The target is Sigma 54 modulation factor.

Target sequence: MKIKLFKTELADKNCGLVEGMIVEARPVDYMKVVRDALGEGFDLMEPALREDVIEMAKKHTPEGMVVFVAPGNGEELIVTPDVYEIVEE

Starting binder sequence: SFLSALPEIESLSPEEKRELIKKAVSAFFEVQIQNKSPEFFDYEGMTEVLKGLFGDEEEAKRVTEALARSKSKREEFIRELKERIRELIQ

Backbone model:
């Protein structure tokens, strides 16, 4: 999907963000966050604890949290709906 | 070390360990996500998560300030949390 960015003056200059620019973004995947963070440690947890961790990951990645690649430095950035608008799904 | 204020693992009951694991994992998720959006750093959200982890608002505020200012501090904290969580799971 494509998003239009606002409040870009708060970002580091090397990110190359410009007010109103349009970037390609994807929703943040909460299971990817879990696997990137915990790796094999997640699989070692008791089943009930694994369920709690998944619910926590969902709470930390609320609907509308998206990721895009900053054009100036190539880093992945995460933003929430207060600083973007969807312009193409 | 950011985690020197946490209780010794040997002093914790099984239920206390479970709760500490959840608080440490919550802190880990928050810092990992904020490390990808430092320009929009959520001071209040971070402080609340760290207050849960440390049980001390002043320590939570101090650590939040350090994490907000430095990517290397965020990465250091992430490494320390991962190791502590691994120790707690055993």
């Amino acid at each position: 999907m494509k998003i239009k960015l606002f409040k870009t003056e708060l970002a580091d200059k090397n990110c190359g963000l410009v007010e109103g620019m349009i970037v390609e973004a994807r929703p943040v995947d909460y299971m990817k966050v879990v696997r990137d963070a915990l790796g094999e440690g997640f699989d070692l947890m008791e089943p009930a604890l694994r369920e709690d961790v998944i619910e926590m990951a969902k709470k930390h990645t609320p609907e509308g949290m998206v990721v895009f690649v900053a054009p100036g430095n190539g880093e992945e950035l995460i933003v929430t709906p207060d600083v973007y608008e969807i312009v193409e799904e | 070390s950011f985690l020197s204020a946490l209780p010794e693992i040997e002093s914790l009951s099984p239920e206390e360990k479970r709760e500490l694991i959840k608080k440490a994992v919550s802190a880990f998720f928050e810092v990992q996500i904020q490390n990808k959006s430092p320009e929009f750093f959520d001071y209040e959200g971070m402080t609340e998560v760290l207050k849960g982890l440390f049980g001390d608002e002043e320590e939570a505020k101090r650590v939040t300030e350090a994490l907000a200012r430095s990517k290397s501090k965020r990465e250091e904290f992430i490494r320390e949390l991962k190791e502590r969580i691994r120790e707690l799971i055993q």

All structures and binding effects here are computed predictions, not experimental findings.

## Mutant 1: K36Y

Does the binder gain or lose affinity with K36Y? It loses a great deal of predicted affinity against the starting design, our first reference. K36, on binder helix 1, forms a salt bridge with target E76 and lies against I78, sharing a backbone hydrogen bond with it. Tyrosine trades all of this for contact with target L77, probably loosening the hold on that strand.

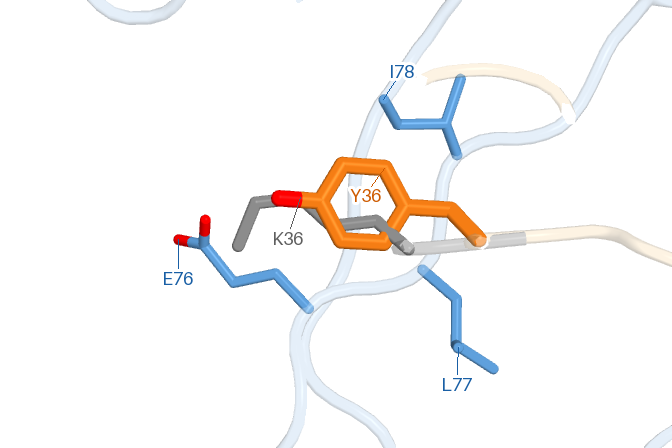
K36Y beside target E76, L77 and I78, with the old side chain gray, the new one orange and target residues blue. Only one of the repeated predictions is pictured each time, with dashes for its possible hydrogen bonds; the text follows the consensus of the predictions, so the two can differ.

## Mutant 2: I33Q and E39L

Is binding up, down or flat after I33Q and E39L? Flat, the prediction says. Glutamine keeps target M65 but leaves H60, which also loses a hydrogen bond from binder S26. In the binder's loop, leucine adds target A11 and V83 to the existing L10 contact. Gains and losses may cancel, and neither substitution is kept.

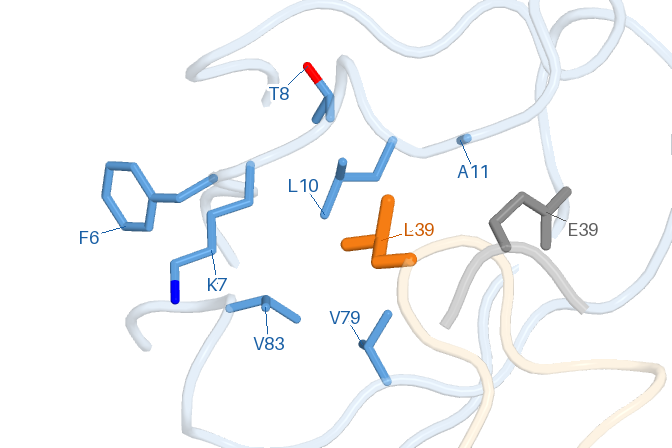
E39L among target residues including L10, A11 and V83.

## Mutant 3: F28D and S37F

Is the effect of F28D with S37F positive, negative or null? Strongly negative for modelled affinity. Binder F28 rests on target A37, which aspartate hardly reaches. F37 spreads over target I78, V79 and T80, where serine only grazed I78. A charge beside a nonpolar patch is a plausible cost, though either substitution could be responsible.

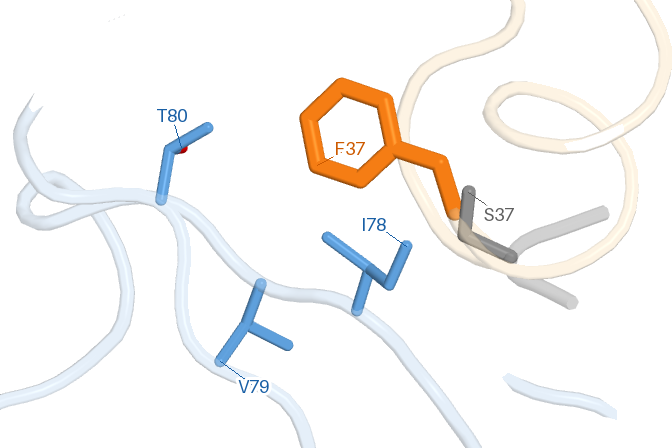
S37F next to target I78, V79 and T80.

## Mutant 4: E30D

Would E30D strengthen the binder's grip? No, predicted binding stays roughly where it was. Both acids touch target H60 and hydrogen-bond to it, so the shorter one appears to reach well enough. The reference keeps E30.

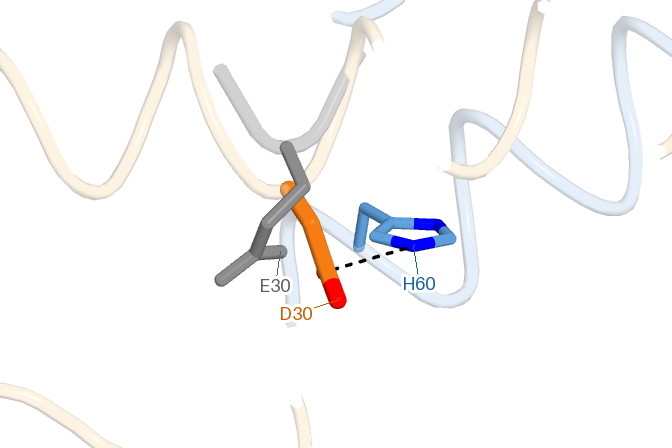
E30D beside target H60.

## Mutant 5: I21Y

Does I21Y gain or lose affinity? It is predicted to lose heavily. Like isoleucine, this helix 1 tyrosine sits against target L49, and it adds a hydrogen bond to that residue's backbone. But binder K22 loses target L49 and its salt bridge to D52, and binder K36 loses its bridge to E76. Despite new contacts from binder helix 4, the bulky ring seems to shift the binder unfavorably.

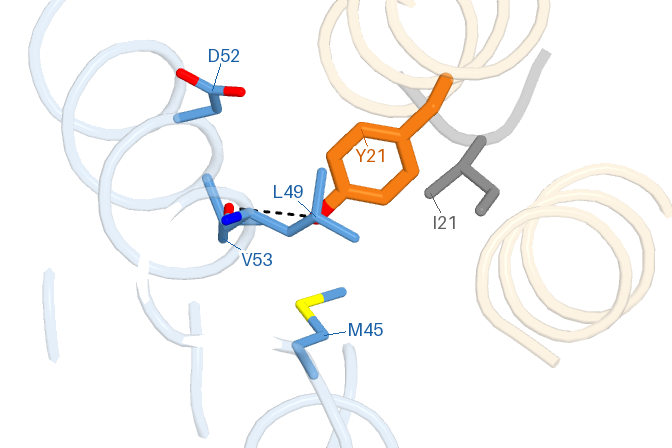
I21Y with target M45, L49, D52 and V53.

## Mutant 6: F28I

Up, down or flat: where does binding go after F28I? Far up in the prediction, making this mutant the new reference. Either side chain touches target A37, but now binder V25 reaches target L38 and binder Q32 reaches A37. The smaller hydrophobic residue may let helix 1 settle closer, even though binder K36 ends up near the similarly charged target K32.

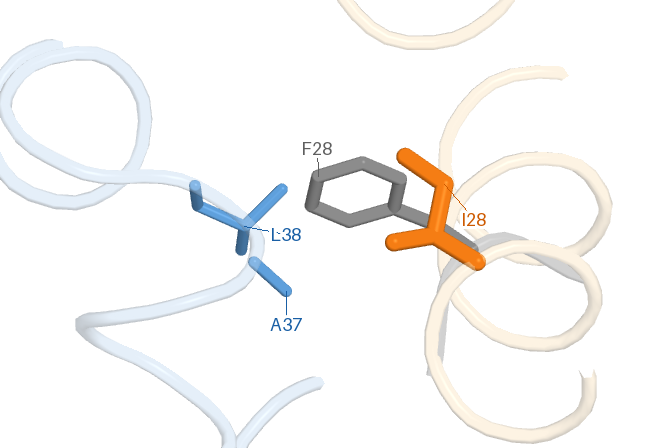
F28I beside target A37 and L38.

## Mutant 7: K36I and K82S

Do K36I and K82S have a positive, negative or null effect? A large negative one on computed affinity. Isoleucine gives up the salt bridge to target E76 and the backbone bond to I78, and nearby binder P38 loses target A11 and V79. On helix 4, serine replaces packing against target A37 with a hydrogen bond to its backbone. The resemblance to K36Y points to position 36, without isolating it.

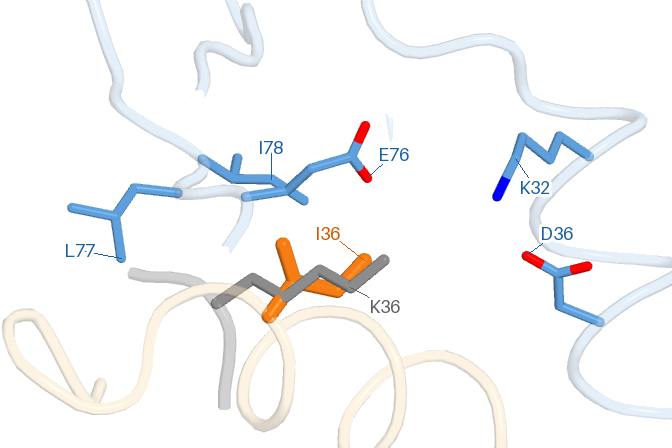
K36I with target K32, D36, E76, L77 and I78.

## Mutant 8: S26D and I28L

Would S26D and I28L tighten the hold on the target? Yes, predicted binding strengthens, and both join the reference. Where serine only hydrogen-bonds to target H60, aspartate also forms a salt bridge with K59, leans on M56 and has a backbone hydrogen bond to H60. Leucine keeps target A37. Binder E30 gains packing against H60, while V25 leaves target L38. The new charge pair is an appealing explanation, but neither substitution is tested alone.

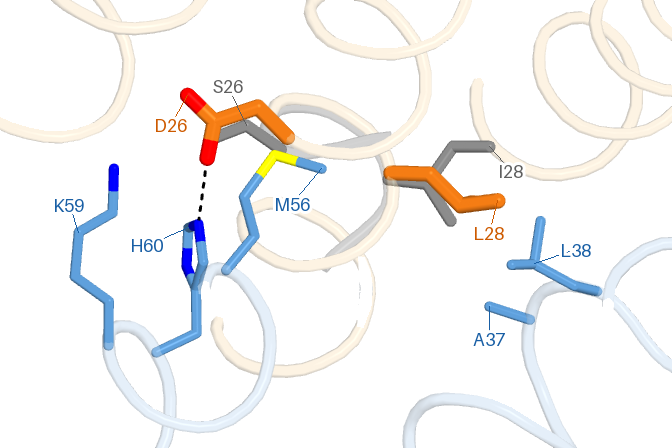
S26D and I28L with target A37, L38, M56, K59 and H60.

## Mutant 9: E30P and K36R

Is affinity gained or lost with E30P and K36R? It is lost, according to the model. Arginine preserves lysine's contacts, and binder P38 gains a backbone bond to target A11. Proline still touches target H60 but drops the hydrogen bond. Since proline also tends to distort helices, it is the likelier cause, though the pairing leaves that open.

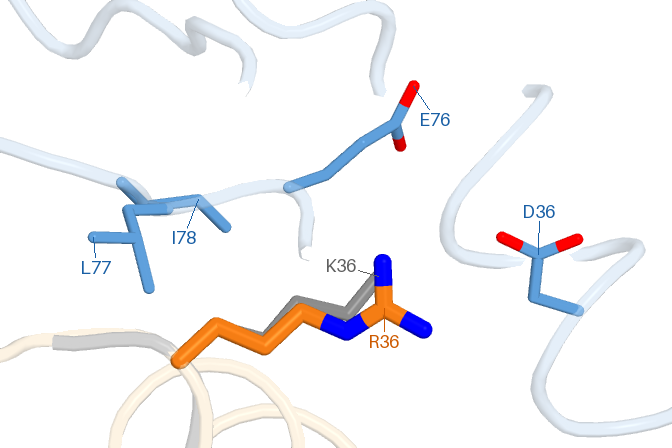
K36R near target D36, E76, L77 and I78.

## Mutant 10: L28M and F29W

Does binding rise, fall or hold after L28M and F29W? It falls sharply in the prediction. Methionine adds contact with target L38. Binder F29 nestles among target V33, V34, A37, V53, M56, A57 and H60, of which tryptophan keeps only V33 and H60. Backbone hydrogen bonds linking binder D26 to target H60 and binder K82 to target D36 also go. The larger ring probably cannot fit the pocket.

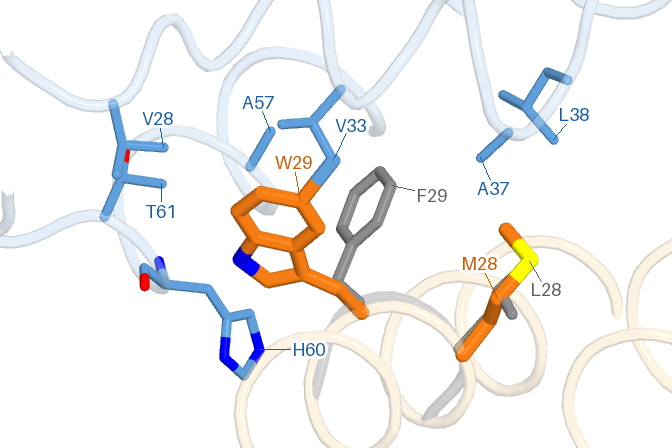
F29W and L28M with target residues including V33, A37, L38, A57 and H60.

## Mutant 11: R18K and K82Q

Positive, negative or null: what do R18K and K82Q do to affinity? The expected effect is about null, and neither is kept. Binder position 18 leaves target L49 and switches its salt bridge from D52 to E46. Position 82 stops packing against target A37 and moves its hydrogen bond from the backbone of D36 to that of A37. These look like even trades.

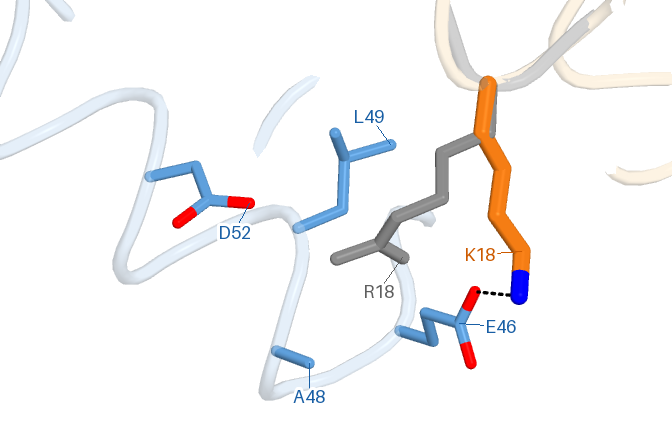
R18K beside target E46, A48, L49 and D52.

## Mutant 12: I89L

Would I89L firm up the grip? No, modelled binding hardly moves, and I89 stays. On binder helix 4, leucine retains target G41 and M45 but loses L44, suggesting some tolerance for hydrophobic shape here.

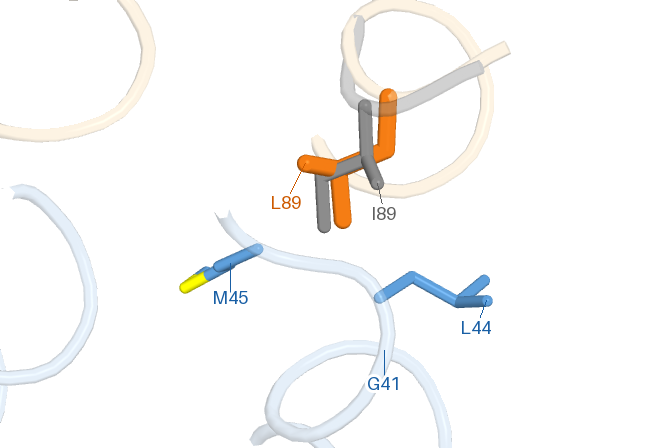
I89L against target G41, L44 and M45.

## Mutant 13: G52D and I89L

Does pairing G52D with I89L gain or lose affinity? Neither; predicted affinity is about unchanged, so the reference stands. Leucine again gives up target L44. Position 52, on binder helix 2, makes no lasting contact with the target as glycine or aspartate, which fits the result.

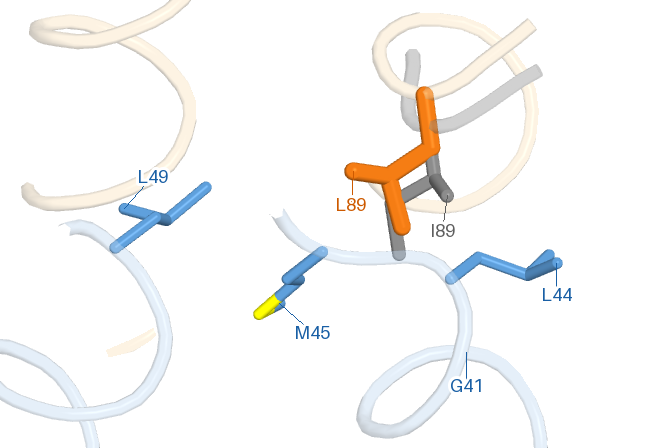
I89L with target G41, L44, M45 and L49.

## Mutant 14: F29V

Is binding up, down or flat with F29V? Down, as computed. Valine reaches only V33 and H60 in the target's pocket, and binder D26 loses its backbone hydrogen bond to H60. Binder V25 regains target L38, but that apparently cannot make up for a side chain too small to fill the space.

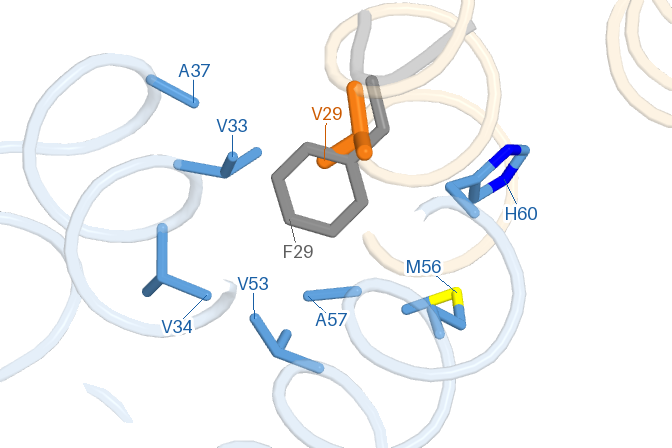
F29V among target V33, V34, A37, V53, M56, A57 and H60.

## Mutant 15: K71T

Is the effect of K71T positive, negative or null? Essentially null for predicted affinity, so K71 remains. Threonine removes helix 4's salt bridge to target E75, while binder V25 picks up target L38. The bridge may be worth little, as is common where water competes for the charges.

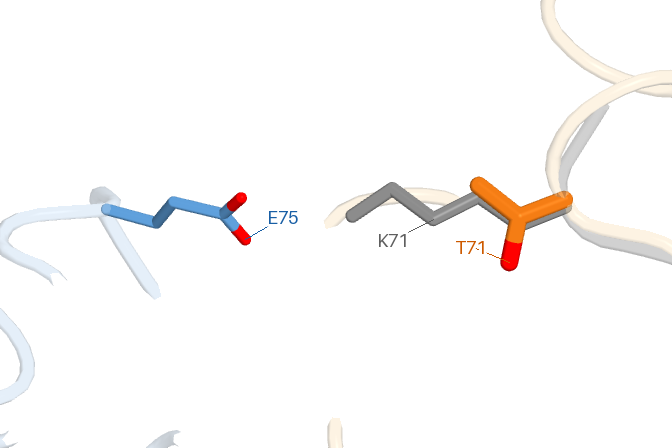
K71T near target E75.

## Mutant 16: S37N

Would S37N make the binder hold on harder? No, binding is expected to stay much the same, and serine is retained. Both residues merely brush target I78 from the binder's loop. Binder E39 loses its hydrogen bond to target T80 but also moves away from the negative D82, changes that may offset each other.

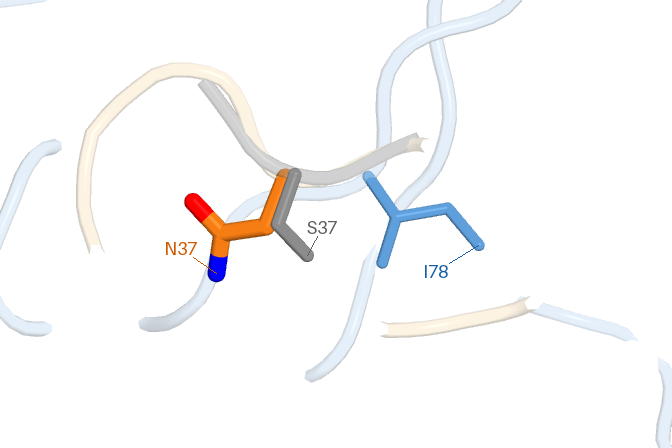
S37N beside target I78.

## What the predictions favor

The best design overall is mutant 8, which differs from the start by S26D and F28L and is predicted to bind far better, with a confidently modelled interface.

Final binder sequence: SFLSALPEIESLSPEEKRELIKKAVDALFEVQIQNKSPEFFDYEGMTEVLKGLFGDEEEAKRVTEALARSKSKREEFIRELKERIRELIQ

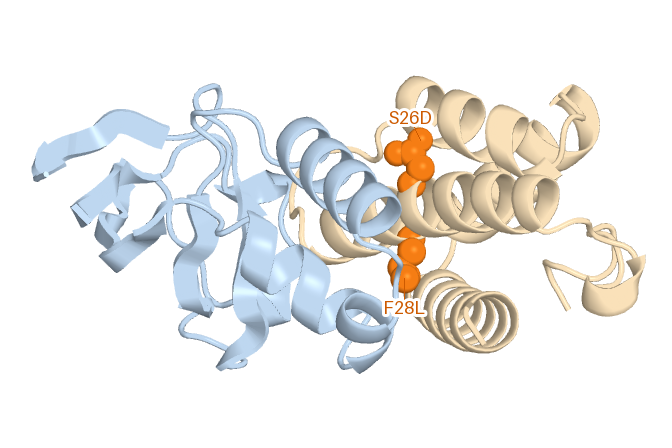
The final complex, with the target pale blue, the binder pale orange and side chains that differ from the start as orange spheres.

Binder helix 1 carries most of the interface. The predictions favor phenylalanine at 29, filling the hydrophobic pocket between target helices, and a medium aliphatic residue, isoleucine or leucine, at 28 against target A37. Around this core they favor isoleucine at 21 against target L49, aspartate at 26 facing target K59 and H60 (seen only together with L28), and either acid at 30. At 36 they favor lysine, which pairs with target E76 while its backbone bonds to I78. Arginine makes the same contacts, but is untested alone.

Binder positions 18, 52, 71, 82 and 89 each accept a substitution with little predicted change, as does 37 with asparagine. The predictions argue against aromatic bulk at 21 or 28, a smaller residue at 29 and loss of the positive charge at 36. Tryptophan at 29, aspartate at 28 and proline at 30 also look worth avoiding, though that evidence comes only from paired substitutions.